Student: The target is acylphosphatase, with this sequence: MEASPSLCHCRARVYGLVQGVFYRASTQEKATQLGVAGWVRNCADGSVELEAFGTTTKVEELLAWCRRGPELARVDRVDIEWLPPPQHPDEWRQWNPFRVVR

The starting minibinder is: MSQEEREARGAELRAQMLAMKAEGKLTPENVNRFLEEHGRAGLAILIRNATFEELKRVLPQFSEEELREIIDKGN

The predicted pose of the binder on its target:
């Protein structure tokens, strides 16, 4: 099973008690460990929004973590929008490494 | 850990922090021990339950600017 890994791109919105619990910082750490590029920010409605780029396997691992979150988070729902896959990692160079934005 | 267990965990840590405050034991030594034991969960509890002046007192190794950055990171 030596096929090239597929690339993917998504946006996600995380609802629950997810601000004030280091959700963004913990997401950045997890994404960096996985080699997933992108960003995460707090939204005015109390939710957290993120965009992720990477291999399909690693992005799915990040999203699985997002459904749980850091220790004190309560994640009620994660809405995921799958976007057209990028052809090359160069398309997300500005978001590597994964960062917290305002 | 279940959602219920995570909520109970948060309540327990908050209770420990508030007890420390009430007993006059919100000191640099005790706070740093609490953070070493509980990591980011402890830091989140501290930030949410201490005033900025208390944070300056118990974390004297950080400047006001550094404390504001830590608080923002936790949000």
């Amino acid at each position: 099973m030596e096929a090239s890994p597929s690339l993917c791109h998504c946006r996600a919105r995380v609802y629950g008690l997810v601000q004030g619990v280091f959700y963004r910082a913990s997401t950045q750490e997890k994404a960096t460990q996985l080699g997933v590029a992108g960003w995460v920010r707090n939204c005015a409605d109390g939710s957290v929004e993120l965009e992720a780029f990477g291999t399909t396997t690693k992005v799915e691992e990040l999203l699985a973590w997002c459904r749980r979150g850091p220790e004190l988070a309560r994640v009620d729902r994660v809405d995921i929008e799958w976007l057209p896959p990028p052809q090359h990692p160069d398309e997300w160079r500005q978001w590597n490494p994964f960062r917290v934005v305002r | 850990m279940s959602q219920e267990e995570r909520e109970a965990r948060g309540a327990e840590l908050r209770a420990q922090m508030l007890a420390m405050k009430a007993e006059g034991k919100l000191t640099p030594e005790n706070v740093n021990r609490f953070l070493e034991e509980h990591g980011r969960a402890g830091l989140a509890i501290l930030i949410r339950n201490a005033t900025f002046e208390e944070l300056k007192r118990v974390l004297p190794q950080f400047s006001e600017e550094e404390l504001r950055e830590i608080i923002d990171k936790g949000n």

Tutor: Every structure and every effect of a mutation discussed here is a computed prediction, not a measurement.

Student: In the first step, is the binder improved by E to A at position 7 and L to I at position 13?

Tutor: It appears so in the prediction, and both mutations enter the running best. Both lie in the binder's first helix. E7 only grazes target R74, A7 makes no lasting contact, and position 13 makes none before or after. The contacts don't explain the gain, and neither mutation can be credited alone.

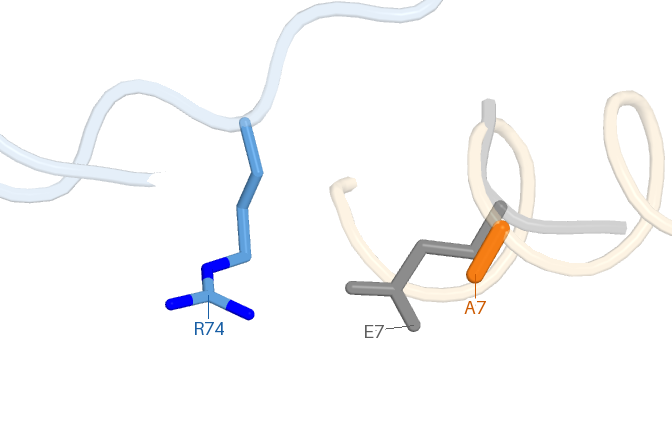
E to A at position 7 near target R74, with the old side chain gray, the new one orange and the target blue. Only one of the repeated predictions is pictured each time, with dashes for its possible hydrogen bonds; the text counts only contacts that most of the models share.

Student: Is R to L at position 40 worth pursuing for binding?

Tutor: No, it is predicted to bind far worse. Binder R40, in helix 3, rests against target F22, hydrogen-bonds to S26 and forms a salt bridge with E29. Leucine can make neither polar interaction, which probably explains why the variant cannot be placed reliably on the target.

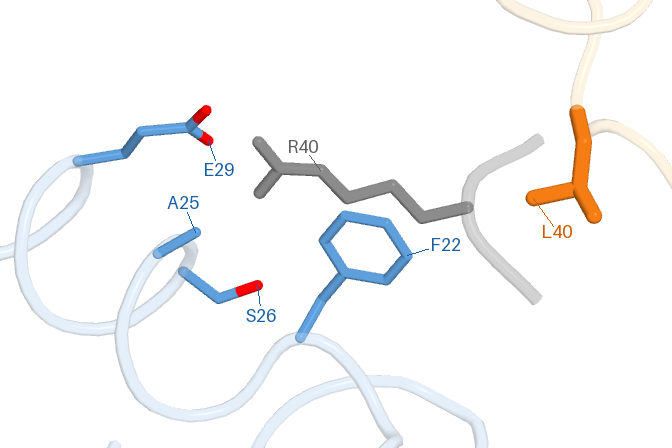
R to L at position 40, overlaid on the earlier pose beside target F22, S26 and E29.

Student: True or false: with R to A at position 9 and A to L at position 41, the variant binds about as well as the running best?

Tutor: False; predicted binding is far worse, with no dependable bound arrangement. Binder R9 forms a salt bridge with target E71, while binder A41 nestles against target E71 and L72. Alanine cannot keep the bridge and leucine may crowd a snug site, but either could be responsible.

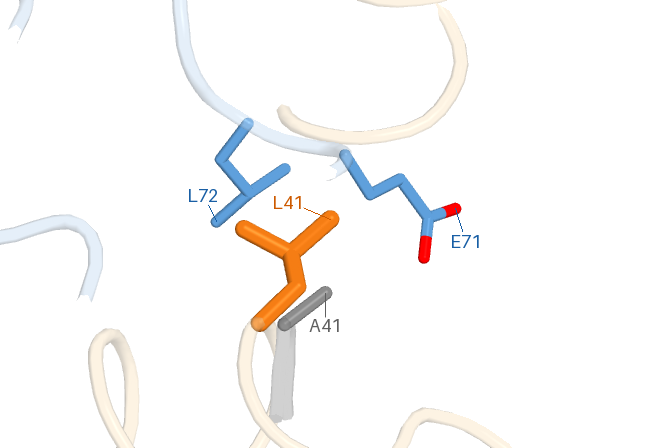
A to L at position 41, overlaid on the earlier pose beside target E71 and L72.

Student: Should R to T at position 6 go into affinity maturation?

Tutor: No; it is predicted to undermine binding. From helix 1, binder R6 hydrogen-bonds to the backbone of target R68, G69, P70 and A73, where a helix gives way to a loop. Arginine's long side chain ends in several donors, well suited to backbone carbonyls. Threonine merely leans on target L72 and is presumably too short to replace that network.

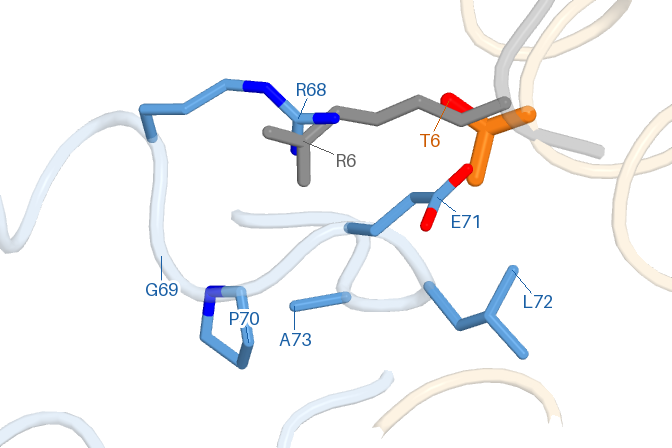
R to T at position 6, with the target stretch from R68 to A73.

Student: Is R to Q at position 6, with R to H at position 48, predicted to improve on the running best?

Tutor: No, it is a predicted setback. Of the arginine's backbone hydrogen bonds, binder Q6 keeps only that to target A73. In helix 3, binder R48 skims target G20 and V21, whereas H48 settles against G20. The thinner network at position 6 is a plausible cause, though the histidine's share is unknown.

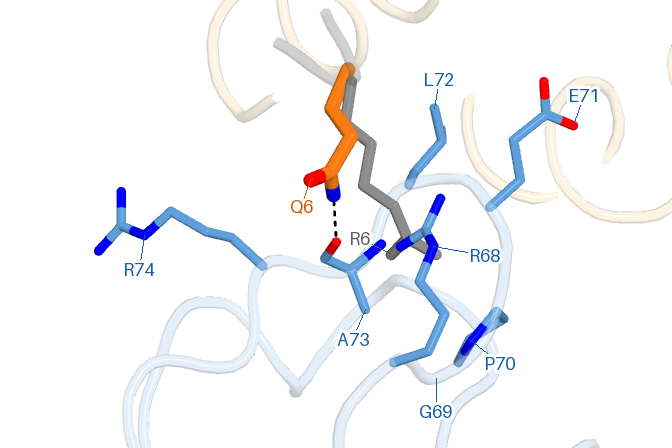
R to Q at position 6, with the target stretch from R68 to R74.

Student: Is the binder improved by R to Y at position 40 and L to V at position 43?

Tutor: It appears not; computed binding worsens sharply, and no trustworthy complex emerges. Both original helix 3 residues lie against target F22. Tyrosine lacks the charge to pair with target E29, and valine has less reach toward the F22 ring, so both may contribute.

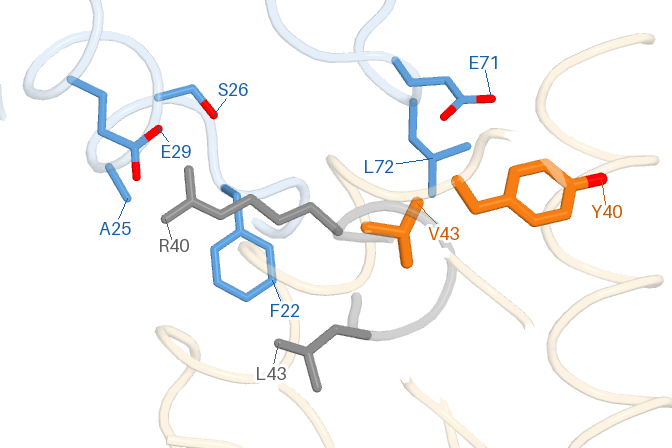
R to Y at position 40 and L to V at position 43, overlaid on the earlier pose near target F22, S26 and E29.

Student: Is a variant with R to F at position 6 and K to E at position 73 worth pursuing?

Tutor: No, it is expected to bind far worse. The ring of binder F6 cannot donate arginine's hydrogen bonds and only brushes target E71, A73 and R74. In helix 5, binder K73 contacts target F22 and A25, while the glutamate keeps just F22. The loss fits the earlier position 6 results, although the charge reversal may add to it.

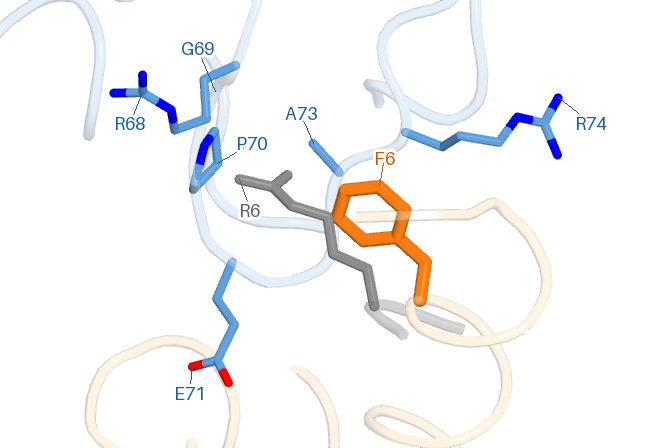
R to F at position 6, with target R68 to E71, A73 and R74.

Student: True or false: G to I at position 74 leaves binding about equal to the running best?

Tutor: False; the variant is predicted to bind worse. Binder G74, in helix 5, makes backbone-to-backbone hydrogen bonds with target V21 and F22. Isoleucine keeps them and adds contact with target G20 and F22, but neighbouring binder N75 loses its backbone bond to G20. The branched side chain may nudge the binder's tail out of place.

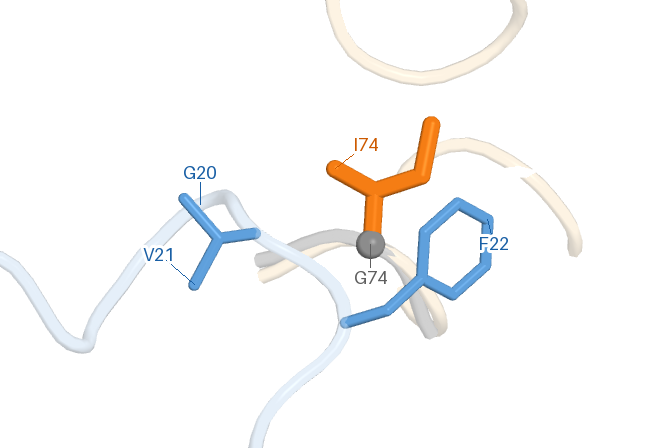
G to I at position 74, with target G20, V21 and F22.

Student: Is N to Q at position 75 predicted to be an improvement?

Tutor: Yes, a predicted improvement, and it joins the running best. Either residue at the binder's end uses its backbone to hydrogen-bond with target N42 and the backbone of G20. What changes is elsewhere: binder R48 gains a hydrogen bond to the G20 backbone. The longer side chain may therefore help indirectly, by altering how this region settles.

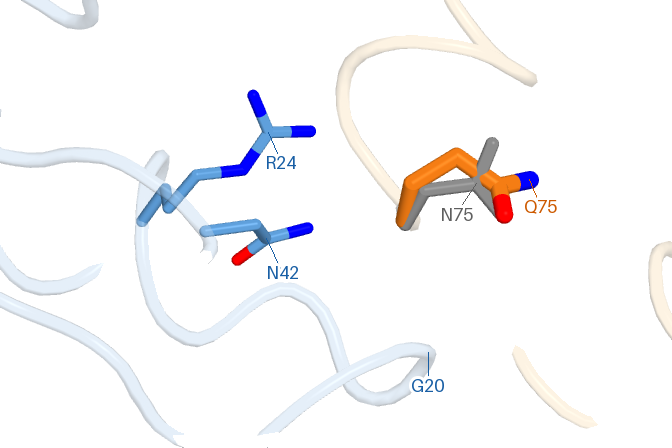
N to Q at position 75, with target G20, R24 and N42.

Student: Is the binder improved by A to D at position 44 and K to L at position 73?

Tutor: It appears not; modelled binding is much weaker. Binder A44, in helix 3, sits against target F22, and aspartate there touches both F22 and L72. Placing a charge between those hydrophobic side chains is probably costly. The leucine at position 73 also trades target F22 for A25, so the blame cannot be assigned.

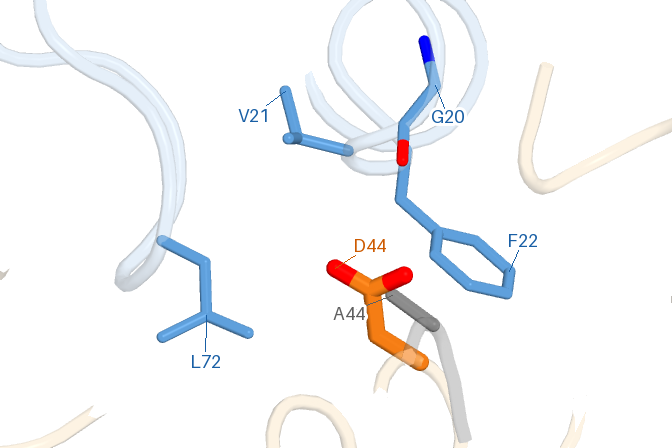
A to D at position 44, with target G20, V21, F22 and L72.

Student: Is R to E at position 6, with I to Y at position 70, worth pursuing?

Tutor: No, it binds far worse in the prediction, and its placement is uncertain. Glutamate cannot donate the hydrogen bonds that binder R6 gives the target backbone, and it may repel target E71. Binder I70, in helix 5, only just reaches target F22; what tyrosine does there is unknown.

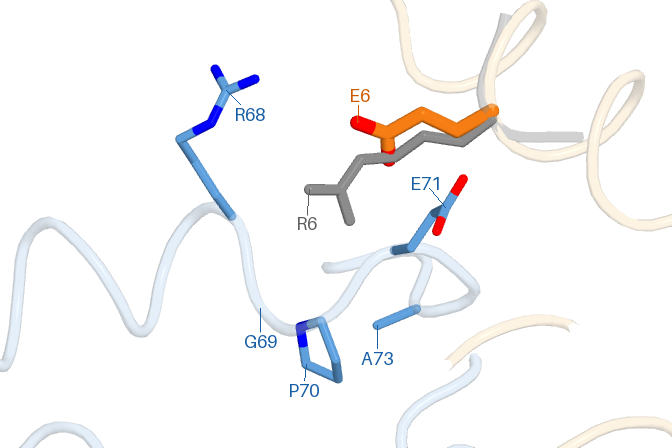
R to E at position 6, overlaid on the earlier pose beside target R68 to E71 and A73.

Student: True or false: M to V at position 1, with Q to N at position 75, binds about as well as the running best?

Tutor: False; predicted binding is worse. The backbone of binder M1 hydrogen-bonds to target R68, whereas V1 holds no stable contact. Binder N75 keeps the glutamine's backbone bonds, but the link from binder R48 to target G20 disappears. That mirrors the earlier step at position 75, though valine may also matter.

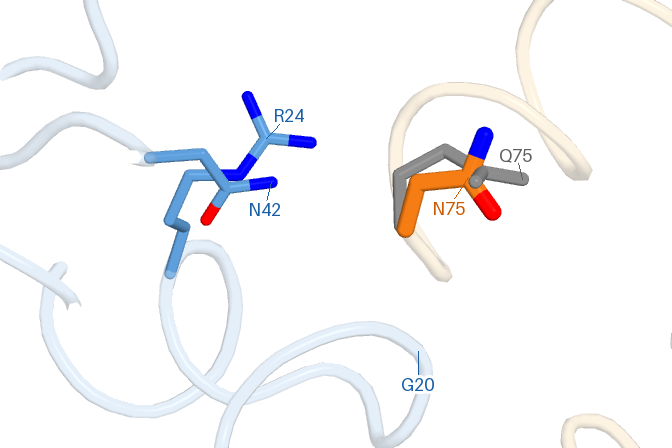
Q to N at position 75, with target G20, R24 and N42.

Student: Should E to K at position 36 and G to F at position 74 go into affinity maturation?

Tutor: Yes; together they boost predicted binding, and both enter the running best. Position 36, in helix 2, has no persistent target contact either way. Binder F74 keeps the backbone bonds to target V21 and F22 and now lies against G20 and F22, while binder I47 loses its F22 contact. Unlike isoleucine, phenylalanine leaves the bond from position 75 to G20 intact. A flat ring may fit better than a side chain branched near the backbone, but the charge change could contribute too.

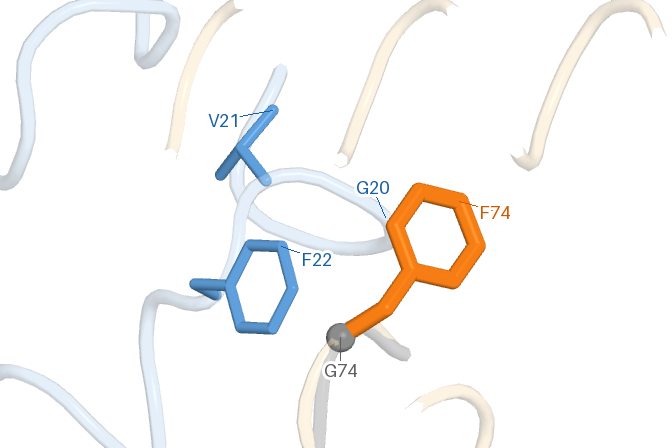
G to F at position 74, with target G20, V21 and F22.

Student: Is R to L at position 40, with R to Q at position 48, predicted to improve on this running best?

Tutor: No, it is a large predicted setback, without a credible bound structure. Leucine again removes the groups that engage target S26 and E29. Binder R48 bonds to the target G20 backbone, but this pair cannot show what replacing it costs.

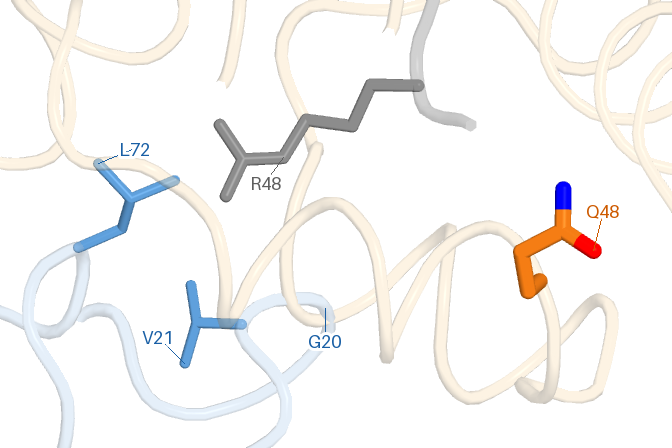
R to Q at position 48, overlaid on the earlier pose beside target G20, V21 and L72.

Student: Is the current binder improved by R to L at position 40 alone?

Tutor: It appears not; predicted binding falls steeply, and the docking is again unreliable. The gains made elsewhere apparently cannot compensate for losing the arginine's hold on target F22, S26 and E29.

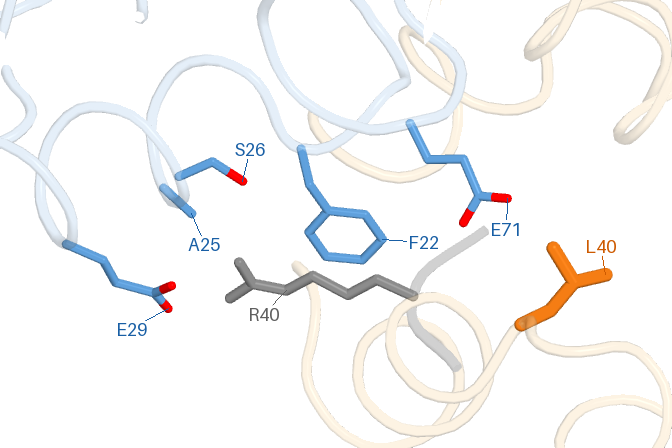
R to L at position 40, overlaid on the earlier pose near target F22, S26, E29 and E71.

Student: Is N to Q at position 32, with N to L at position 49, worth pursuing?

Tutor: Not for binding; the prediction is about unchanged, so the running best stays. These positions, in helices 2 and 3, have no consistent target contact before or after. Binder D72 gains a salt bridge with target R102, without evident benefit.

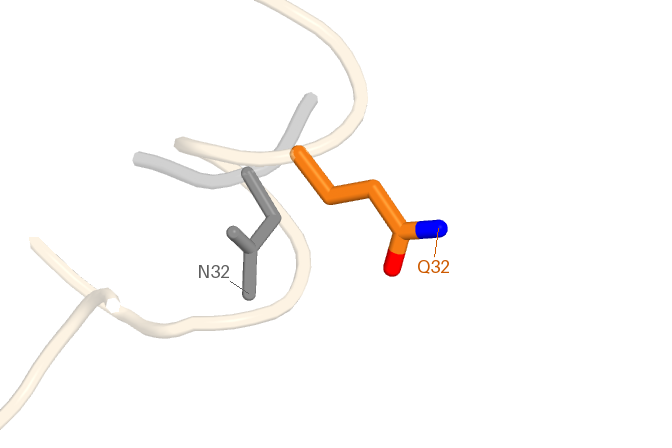
N to Q at position 32, with no target residue close enough to draw.

Student: True or false: Q to E at position 3 leaves binding about equal?

Tutor: False; it is predicted to be far worse. Binder Q3, in helix 1, rests against target R74. Glutamate might seem a natural partner for that arginine, yet it hardly touches it and forms no salt bridge. Binder R6 even gains a hydrogen bond to the target E71 backbone, so the contacts don't account for so large a loss.

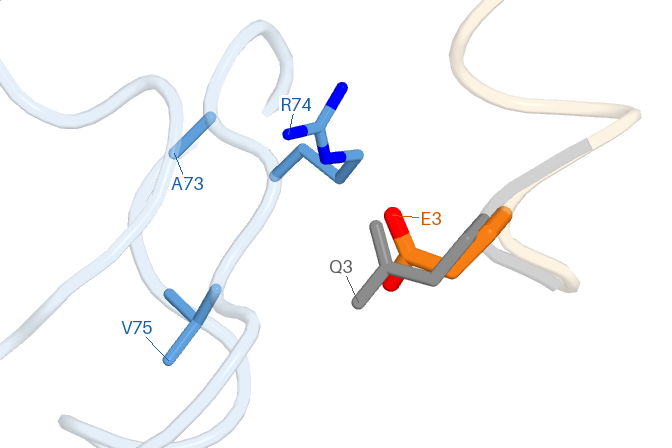
Q to E at position 3, with target A73, R74 and V75.

Student: Should M to V at position 1 and R to L at position 40 go into affinity maturation?

Tutor: No; they severely undermine computed binding and leave the complex ill defined. Binder M1 has no lasting target contact in this running best. Leucine at position 40 is already very damaging alone, so losing the bonds to target S26 and E29 is probably explanation enough.

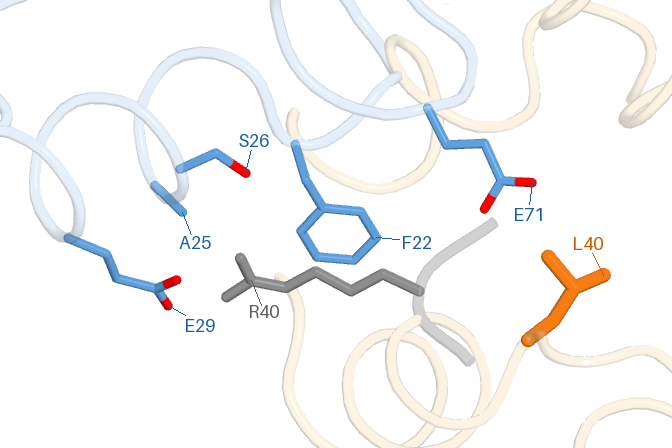
R to L at position 40, overlaid on the earlier pose with target F22, A25, S26 and E29.

Student: Is R to Q at position 48 alone predicted to be an improvement?

Tutor: No, predicted binding is roughly equal, and the running best keeps its arginine. Glutamine preserves the hydrogen bond to the target G20 backbone, and binder D72 gains a salt bridge with target R102. A neutral donor seems sufficient here, which points to position 40 as the cause when the two change together.

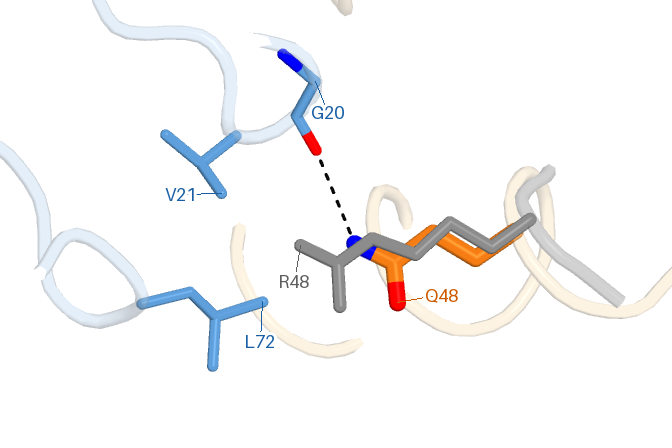
R to Q at position 48, with target G20, V21 and L72.

Student: Which design is best overall?

Tutor: It carries E to A at position 7, L to I at position 13, E to K at position 36, G to F at position 74 and N to Q at position 75. It is predicted to bind far better than the start, with a confidently modelled interface. Its sequence is: MSQEERAARGAEIRAQMLAMKAEGKLTPENVNRFLKEHGRAGLAILIRNATFEELKRVLPQFSEEELREIIDKFQ

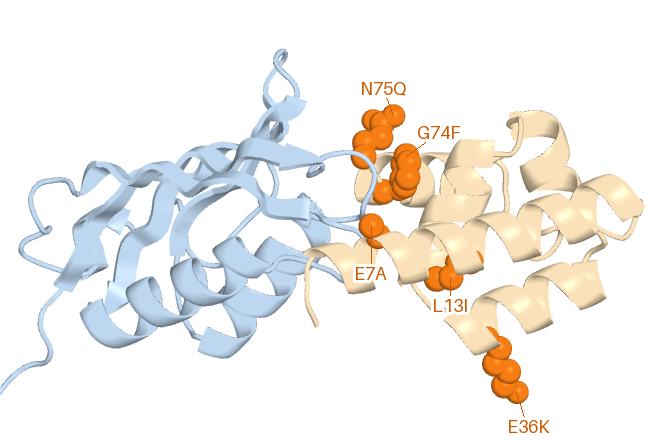
The final complex, with the target pale blue, the binder pale orange and side chains that differ from the start as orange spheres.

Student: What does this target want from a binder?

Tutor: The predictions favor arginine at binder position 6, bonding to the target backbone around R68 to A73, and at position 40, engaging target F22, S26 and E29. Binder A41, L43, A44 and I45 provide a nonpolar surface for target F22 and L72, and binder R9 pairs with target E71, though none of these is changed alone.

Along the target's G20 to F22 loop, they favor intact backbone bonds from binder positions 74 and 75, with glutamine at 75 and possibly an aromatic ring at 74. Either arginine or glutamine serves as the donor at 48.

They argue against replacing the arginines at 6 and 40, and against glutamate at 3 or isoleucine at 74. Less certainly, since the evidence comes from paired mutations, they favor keeping positions 41 and 44 small and uncharged.